Redesigning a nanobody against a DUF2218 domain-containing protein

The target was a DUF2218 domain-containing protein from Chloroflexota.

Target sequence: METNVLTAEATVATANASKIMKWLCGHFKMKVPAEYNDVSGHVNFPFGVCTMTATDTALLIRVQAPDAESFERVKLVVSDHLERFGRKEALTVVWQN

Starting nanobody, numbered sequentially along the chain: EVQLLESGGGLVQPGGSLRLSCAASGRSFSFLSIGWFRQAPGKGREFVATISWNGGSTYYGDSVKGRFTISRDNSKNTAYLQMNSLRAEDTAVYYCAADLVRLGSLRSENYVDYWGQGTQVTVSS

Computed backbone of the complex, before any changes:
């Protein structure tokens, strides 16, 4: 029996998408497996997965998790850290299912 | 973002007790592993106690075992450190610490994601 995977996406408008993505992925890599370069990032949390794509105008984010509690946790971890690193730009994350 | 605010520090005589509180802002408290670290003047930061996000595991540094108790109340977004049988060597700034990223307890400062500003505890006759 397959487990349902919950997913959400967000688009965060910023001219500094690659810089912010690398700050996020670098921070997470100290604690969990992560891979990233100037244009993409992938982070494996114990409770879910986050992938990111940096364009010239936005950071595109996708998260997925196997259950509702993990889904809320992965969304919170990513949004809280993104808003912290993007504080000077007042960045916020709005999740779309 | 998560912000941590310690309170309850102060001056106490040897053998006395204090209860420290760590209040977390935001909606993430129930996912946080909480720890207490302390730093005496001229010394490095030392692990004191930690409690897992669900309260299922607690761990203590060797110098405080049997005297200090960590607890949490998720309905109040607060963790506590009950410090009994205080000694002069317990004098330090006590920092609340939290990690949102990993599961489990927070025994190493290398995994700390958020720090409080600290509260002074002074044990003096």

All structures and outcomes below were computed, and none was confirmed by experiment.

Round 1. The first replacement was Leu100Ser in the nanobody's CDR3, where the leucine rested against Val77 on a target helix. The variant ranked lower, so the starting sequence remained the working design. Serine only grazed the target's Phe47, Val77 and His81, which suggested that, in this setting, the short polar side chain gave up a hydrophobic contact and gained little in return.

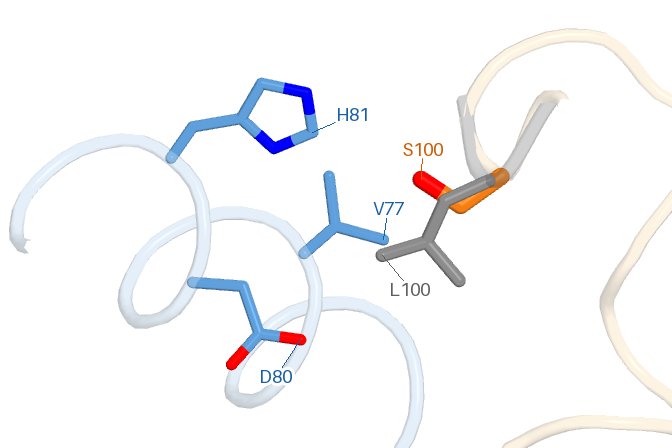
Leu100Ser is shown with the old side chain in gray, the new one in orange, and target residues Val77, Asp80 and His81 in blue. Here and below, any dashes link polar atoms that lie close in one sampled model; the description keeps to bonds found in a majority of the models.

Round 2. Arg102Tyr changed a CDR3 arginine that lay against the target's Lys31. Predicted binding was essentially unchanged, and the replacement was not kept. Tyrosine leaned on Pro46 in a target loop instead, while the binder's Asp99 gained close contact with Lys31. One set of contacts seemed to have been traded for another of similar worth.

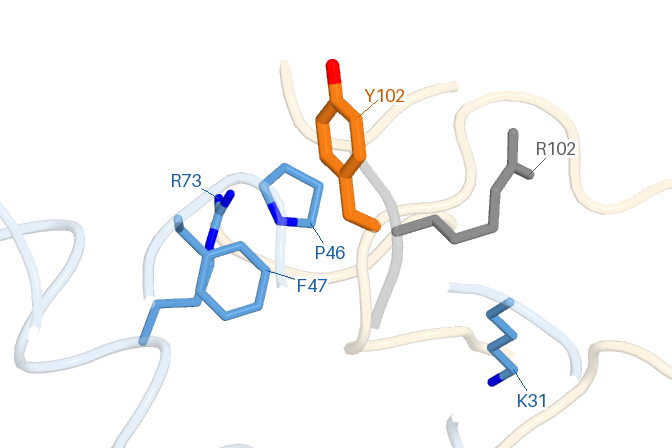
Arg102Tyr is shown with target residues Lys31, Pro46, Phe47 and Arg73.

Round 3. In CDR1, Phe31Val replaced an aromatic ring that sat against the target's Arg73 and Leu76. The modelled interface deteriorated, and phenylalanine stayed. The variant could not be placed reliably on the target, so its contacts were unknown. Valine was probably too small to cover both the leucine and the hydrocarbon stretch of the arginine.

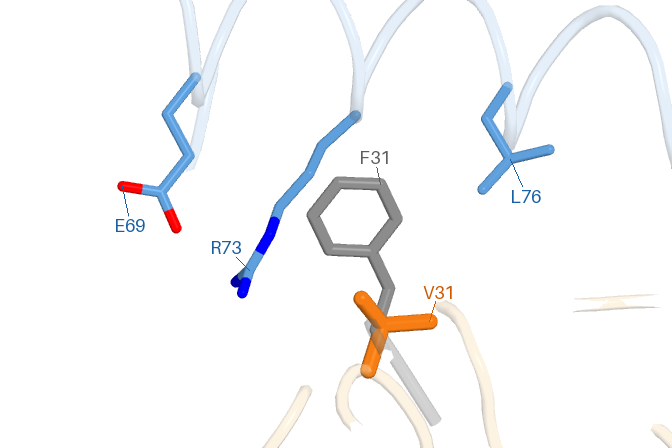
Phe31Val appears with target residues Glu69, Arg73 and Leu76.

Round 4. Trp53Ser + Tyr114Trp altered two loops. Trp53 in CDR2 only brushed the target's Glu69 and Arg73, while Tyr114 in CDR3 hydrogen-bonded to its Asp80 and lay against its Arg84. The pair ranked higher and became the working design. Ser53 made no lasting contact, and Trp114 gave up the hydrogen bond to settle against the target's Asp80 and His81. The broader indole ring may have covered this helical surface better, although removing the bulk at position 53 could also have contributed.

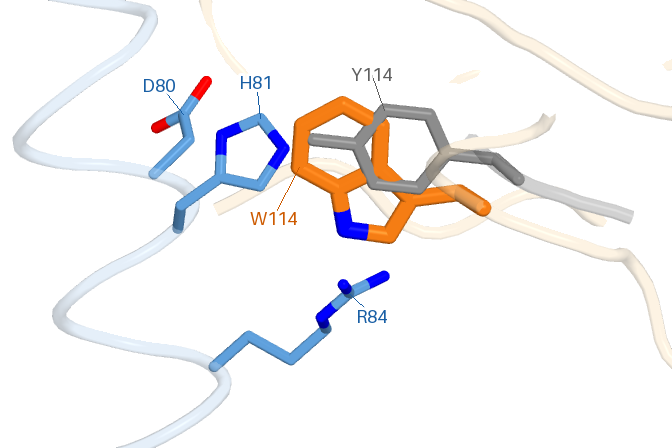
Tyr114Trp is drawn with target residues Asp80, His81 and Arg84.

Round 5. Leu100Lys + Arg102Asp + Tyr111Trp fell entirely within CDR3. Leu100 touched the target's Val77 and had a backbone hydrogen bond with its Arg73. Arg102 and Tyr111 both met the target's Lys31, the tyrosine also through a backbone hydrogen bond. Predicted binding was sharply reduced, and the set was discarded. No dependable bound arrangement emerged. A charged lysine beside the nonpolar Val77 was one plausible cost, but the three effects could not be separated.

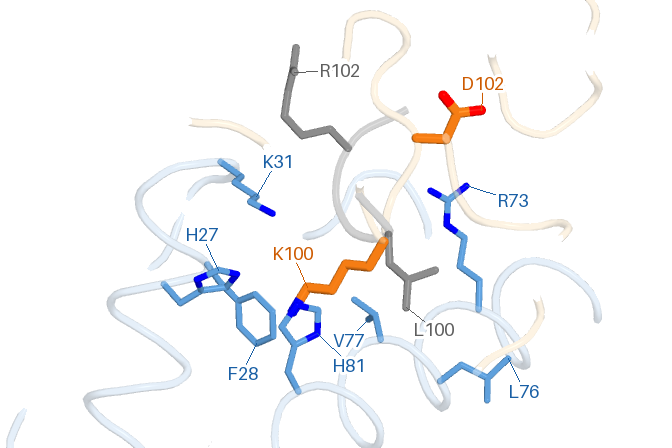
Leu100Lys and Arg102Asp are overlaid on the earlier design's pose, with target residues including Lys31, Arg73 and Val77.

Round 6. Leu100Ser was tried on the design that now carried Ser53 and Trp114, where the leucine still contacted the target's Val77 and, by a backbone hydrogen bond, its Arg73. The replacement was predicted to be helpful and was carried forward. Serine lightly touched the target's Phe47, Arg73, Val77 and His81, and the binder's Trp114 gained contact with target Arg84. A smaller residue may have let the tryptophan seat more fully. The same replacement had ranked lower in round 1, so its value depended on the surrounding sequence.

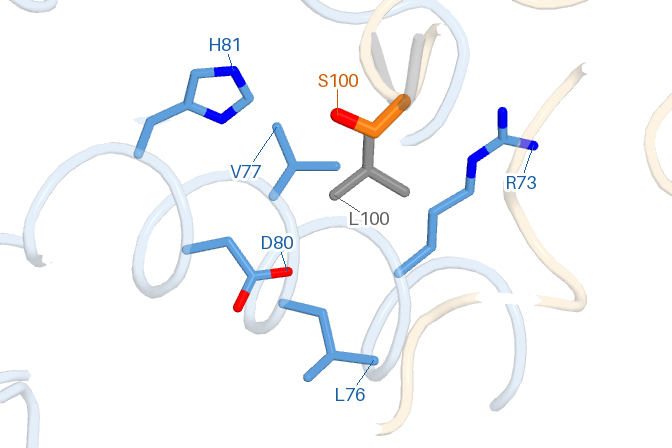
Leu100Ser is shown with target residues Arg73, Leu76, Val77, Asp80 and His81.

Round 7. Next came Val101Trp + Val112Gln + Trp114Gln in CDR3. Val101 nestled among the target's Phe28, Lys31, Val32 and Phe45, Val112 skimmed its Lys31, and Trp114 covered its Asp80, His81 and Arg84. The variant ranked far lower and was dropped. Its position on the target was uncertain. Tryptophan may have overfilled the largely hydrophobic space around position 101, and glutamine at 114 lacked the broad face of a ring.

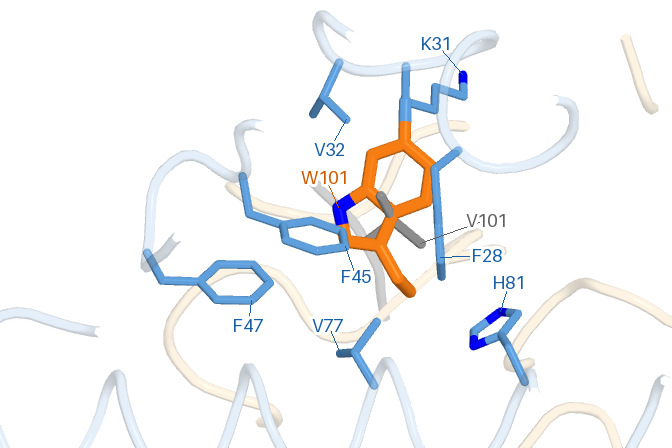
Val101Trp appears among target residues including Phe28, Lys31, Val32 and Phe45.

Round 8. Arg27Lys + Ser28Thr + Phe31Ser changed three CDR1 residues that all touched the target's Leu76. Arg27 also formed a salt bridge with target Glu72, while Phe31 spread over target Glu69, Glu72 and Arg73, with a backbone hydrogen bond to the last. The combination was predicted to be very harmful and was not kept. No trustworthy complex was obtained. Losing the ring was the most drastic chemical change and a likely cause given round 3, though the two milder replacements may have added to it.

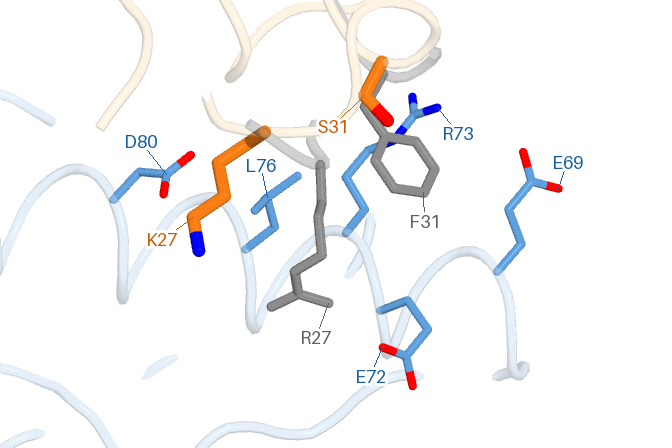
Phe31Ser and Arg27Lys are drawn with target residues Glu69, Glu72, Arg73, Leu76 and Asp80.

Round 9. Phe31Tyr + Trp114Tyr exchanged aromatic residues at two sites. Phe31 lay across the target's Glu69, Glu72, Arg73 and Leu76, and Trp114 across its Asp80, His81 and Arg84. The modelled interface deteriorated badly, leaving the working design as it was. Tyr31 held on to Arg73 and Leu76 but not the glutamates, and the binder's Arg27 lost its salt bridge to Glu72. Tyr114 hydrogen-bonded to Asp80 and met Arg84 but no longer covered His81. Aromatic character alone was apparently insufficient at one or both sites.

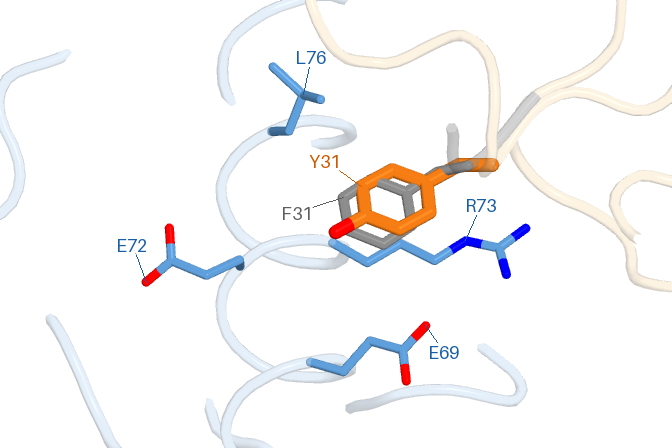
Phe31Tyr is shown with target residues Glu69, Glu72, Arg73 and Leu76.

Round 10. Phe31His + Val101Ala + Asp113Glu involved the ring beside target Leu76, the valine beside target Phe28 and Phe45, and a CDR3 aspartate. That aspartate hydrogen-bonded to the target's His27 and His81, formed a salt bridge with its Lys31 and had a backbone hydrogen bond with its Arg84. Predicted binding fell steeply, and the variant was set aside. Its binding geometry was unresolved. Reduced hydrophobic surface at 31 and 101 could have mattered, as could an acid too long for the polar network at 113.

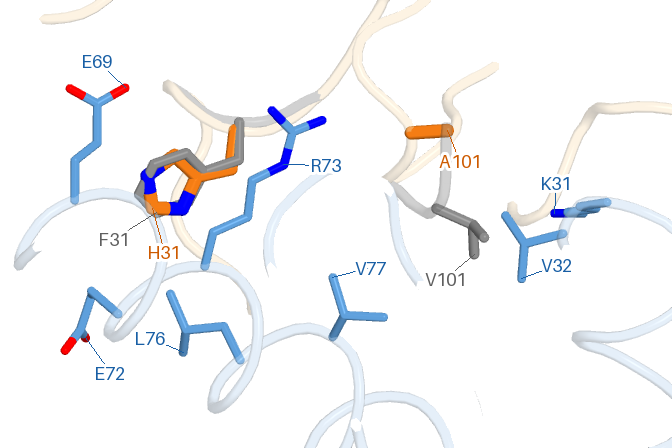
Val101Ala and Phe31His are superimposed on the earlier design's pose, with target residues including Lys31, Val32, Arg73 and Leu76.

Round 11. In Ser33Ala + Ser57Thr + Arg102Glu, the serines of CDR1 and CDR2 had no persistent target contact, while Arg102 lay against the target's Lys31. The modelled interface improved, and all three replacements entered the working design. Ala33 and Thr57 also stayed off the target, but Glu102 formed a salt bridge with its Arg73. The binder's Val101 exchanged target Phe28 and Val32 for Pro46, on which the binder's Leu103 loosened its hold. An acid plausibly suited a site near two basic residues, although indirect effects of the other replacements remained possible.

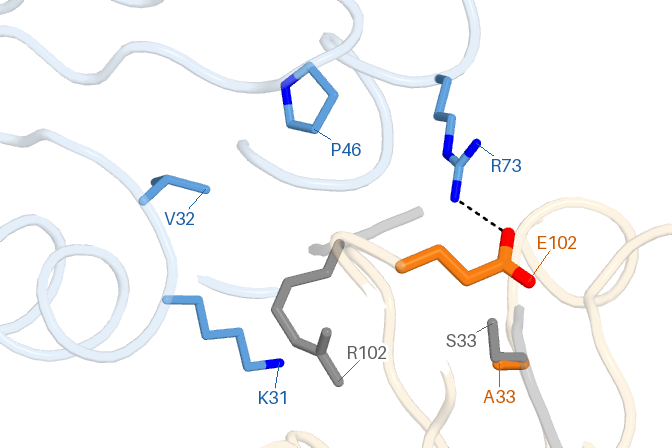
Arg102Glu and Ser33Ala appear with target residues Lys31, Val32, Pro46 and Arg73.

Round 12. Leu103Ala + Ser108His + Tyr111Lys again concerned CDR3. Leu103 grazed the target's Lys31 and Pro46, Ser108 had no regular partner on the target, and Tyr111 made a backbone hydrogen bond with Lys31. This variant ranked higher and was adopted. Ala103 made only glancing contacts, His108 made no consistent ones, and Lys111 preserved the backbone bond. The binder's Val101 regained target Phe28 and left Pro46. The loop may have settled differently, but the contacts did not clearly explain the gain.

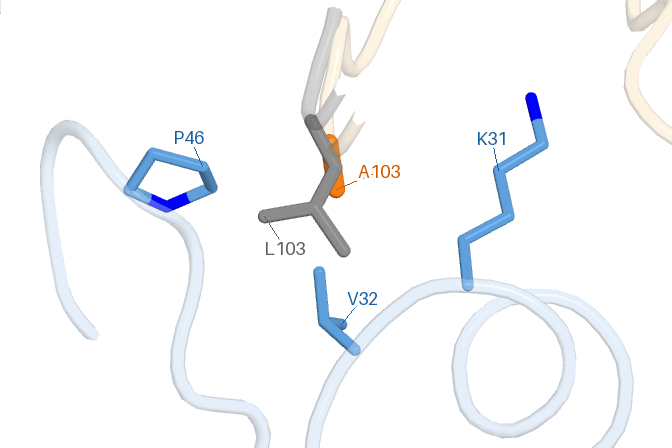
Leu103Ala is drawn with target residues Lys31, Val32 and Pro46.

Round 13. Ser100Leu + Glu102Gln + Asp113Arg replaced a serine that by now rested on target Val77, along with the acids paired with target Arg73 and Lys31, respectively. The set was predicted to be strongly harmful and was rejected. The nanobody found no reliable placement. Neither new residue at 102 or 113 could have kept its salt bridge, and Arg113 would probably have been repelled by the target's Lys31 and Arg84.

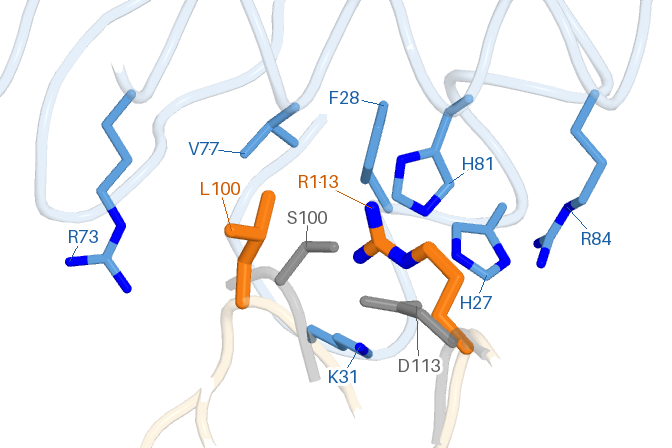
Ser100Leu and Asp113Arg are overlaid on the earlier design's pose, with target residues including His27, Lys31, Val77, His81 and Arg84.

Round 14. Phe31Ile was a single replacement of the CDR1 ring spanning the target's Glu69, Glu72, Arg73 and Leu76. Predicted binding was reduced, so phenylalanine was retained. Isoleucine kept Arg73 and Leu76 but not the glutamates. The binder's Arg27 gained contact with Leu76 and salt bridges to target Asp80 and Glu83, while the binder's Glu1 lost its backbone hydrogen bonds to those acids and Ser100 left target Val77. As with valine, a branched hydrophobic side chain seemed unable to match the flat ring's reach.

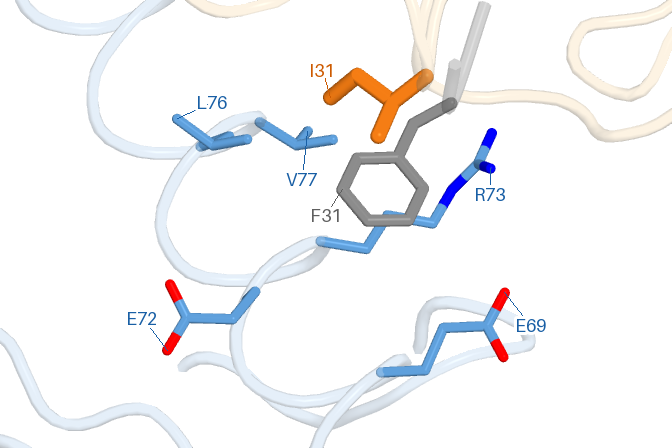
Phe31Ile is shown with target residues Glu69, Glu72, Arg73, Leu76 and Val77.

Round 15. Ser28Ala + Asp113Ser + Trp114Leu centred on one helical stretch of the target. Ser28 now hydrogen-bonded to target Asp80, Trp114 lay over Asp80, His81 and Arg84, and Asp113 engaged the latter two along with target His27 and Lys31. The variant ranked much lower and went no further. Its contacts could not be assigned with confidence. Removing a hydroxyl, a negative charge and a large ring together probably left too little to hold this region.

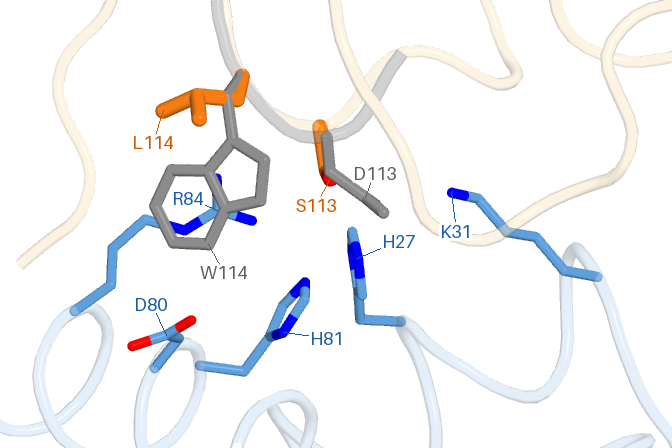
Asp113Ser and Trp114Leu are placed on the earlier design's pose, with target residues His27, Lys31, Asp80, His81 and Arg84.

Round 16. Phe31Tyr + Ser100Leu + Trp114Tyr changed the ring covering the target's Glu69, Glu72, Arg73 and Leu76, the serine on its Val77, and the ring on its Asp80, His81 and Arg84. The modelled interface deteriorated greatly, and nothing was carried forward. Tyr31 kept only Arg73 and Leu76, Tyr114 kept only Arg84, and Leu100 touched Val77 and Asp80. The binder's Glu1 and Ser28 lost contacts, while its Asp99, Ser105 and Lys111 gained others around target Met30 and Lys31. As in round 9, narrower coverage by the rings was a plausible cause.

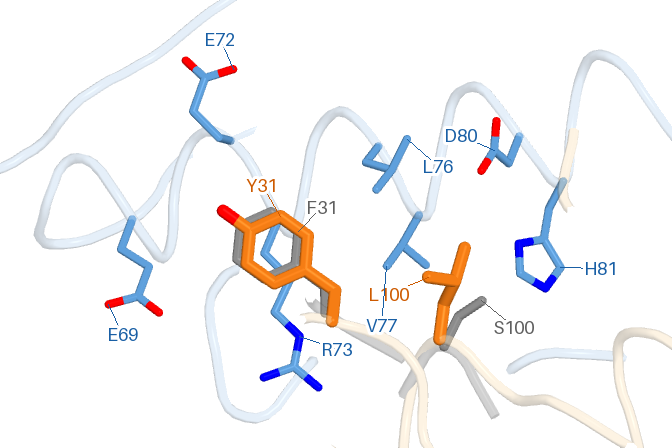
Phe31Tyr and Ser100Leu appear with target residues including Arg73, Leu76, Val77 and Asp80.

Round 17. Ser28Arg + Ser100Gln + Glu102Arg replaced residues that, in order, hydrogen-bonded to the target's Asp80, rested on its Val77 and paired with its Arg73. Predicted binding was much reduced, and the working design stood. Both arginines made only faint contacts, the binder's Val101 lost target Phe28, and its Glu1 lost target Glu83 and Arg84. Gln100 did add hydrogen bonds to target Asp80 and His81, but these apparently could not offset the missing salt bridge and the other losses.

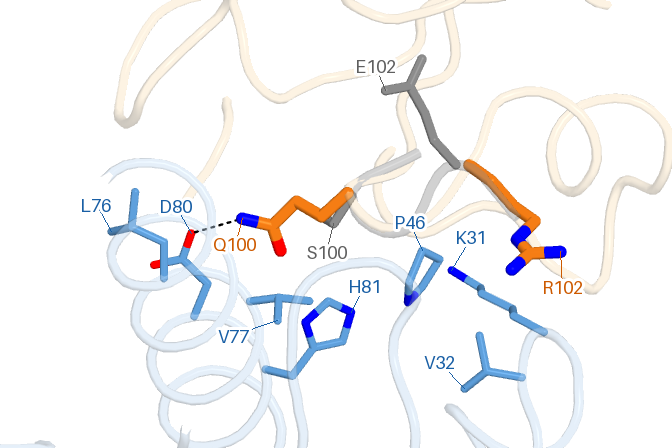
Ser100Gln and Glu102Arg are drawn with target residues including Lys31, Pro46, Val77, Asp80 and His81.

Round 18. Ser28Thr + Phe31Leu altered the CDR1 serine bonded to target Asp80 and the ring lying along target Glu69, Glu72, Arg73 and Leu76. The pair ranked far lower and was discarded. Thr28 had no stable contact, and Leu31 merely skimmed the surface. The binder's Glu1 lost its contacts with target Asp80, Glu83 and Arg84, although Ser100 gained a backbone hydrogen bond with Arg73. Two chemically modest changes seemed to have loosened both CDR1 and the nanobody's N-terminus.

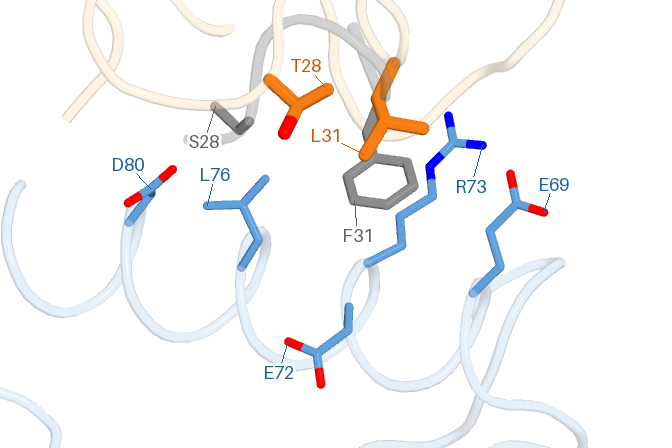
Phe31Leu and Ser28Thr are shown with target residues Glu69, Glu72, Arg73, Leu76 and Asp80.

Round 19. Phe31Gln + Ala103Trp + Asp113Leu replaced the same CDR1 ring, an alanine that brushed target Lys31, Val32 and Pro46, and the aspartate set among target His27, Lys31, His81 and Arg84. The combination was predicted to be severely harmful and was not adopted. No convincing bound structure resulted. Leucine could not have supplied the aspartate's charge or side-chain hydrogen bond, and the lost ring or the added bulk at 103 may also have counted.

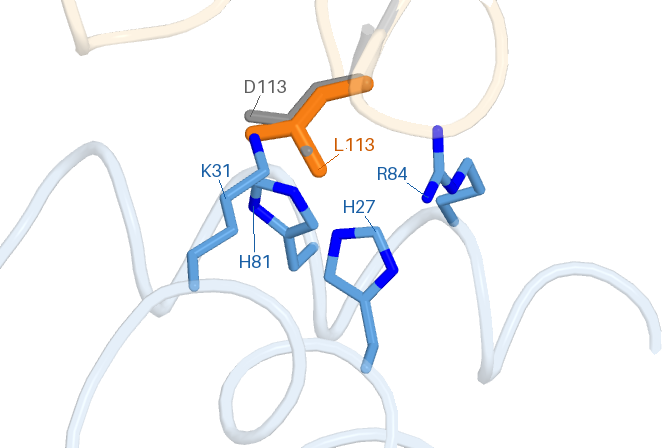
Asp113Leu is overlaid on the earlier design's pose, with target residues His27, Lys31, His81 and Arg84.

The best design overall was the one from round 12, which ranked far higher than the start and had a confidently predicted interface. It carried Ser33Ala + Trp53Ser + Ser57Thr + Leu100Ser + Arg102Glu + Leu103Ala + Ser108His + Tyr111Lys + Tyr114Trp.

Final sequence: EVQLLESGGGLVQPGGSLRLSCAASGRSFSFLAIGWFRQAPGKGREFVATISSNGGTTYYGDSVKGRFTISRDNSKNTAYLQMNSLRAEDTAVYYCAADSVEAGSLRHENKVDWWGQGTQVTVSS

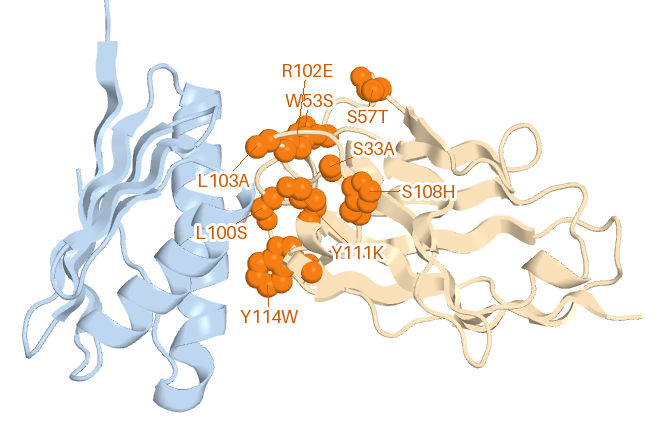
The whole final complex is shown with the target in pale blue, the binder in pale orange, and the side chains that differ from the start as orange spheres.

The predictions favored a binder that laid two aromatic rings on the target's helical surface. The clearest case was the binder's Phe31, over target Glu69, Glu72, Arg73 and Leu76: valine and isoleucine each ranked lower alone, as did every combination that removed it. The second ring was Trp114, over target Asp80, His81 and Arg84, although its support came only from combined replacements. Likewise tested only in combinations, the binder's compact, hydrophobic Val101 appeared to suit the space beside target Phe28, Lys31 and Phe45.

The predictions also favored acids facing the target's basic residues, with the binder's Asp99 and Asp113 at Lys31, its Glu102 at Arg73 and its framework Glu1 at Arg87. Asp113 further engaged target His27, His81 and Arg84, and every combination that replaced it ranked far lower, even with glutamate. Glu1 and Asp99 were never varied, so their importance rested on contacts alone. Small serines completed the interface, Ser28 bonding to target Asp80 and Ser100 touching target Val77, the latter preferred only once Ser53 and Trp114 were present. Binder position 111 kept its backbone bond to target Lys31 as either tyrosine or lysine.

Besides losing either ring, the changes to avoid on this computed evidence were tyrosines at both 31 and 114, a much larger or smaller residue at 101, and removal of the acids at 102 and 113, though each of these came bundled with other changes. Binder positions with little target contact, such as 33, 53, 57, 103 and 108, all changed in designs that ranked higher and appeared to offer the most freedom.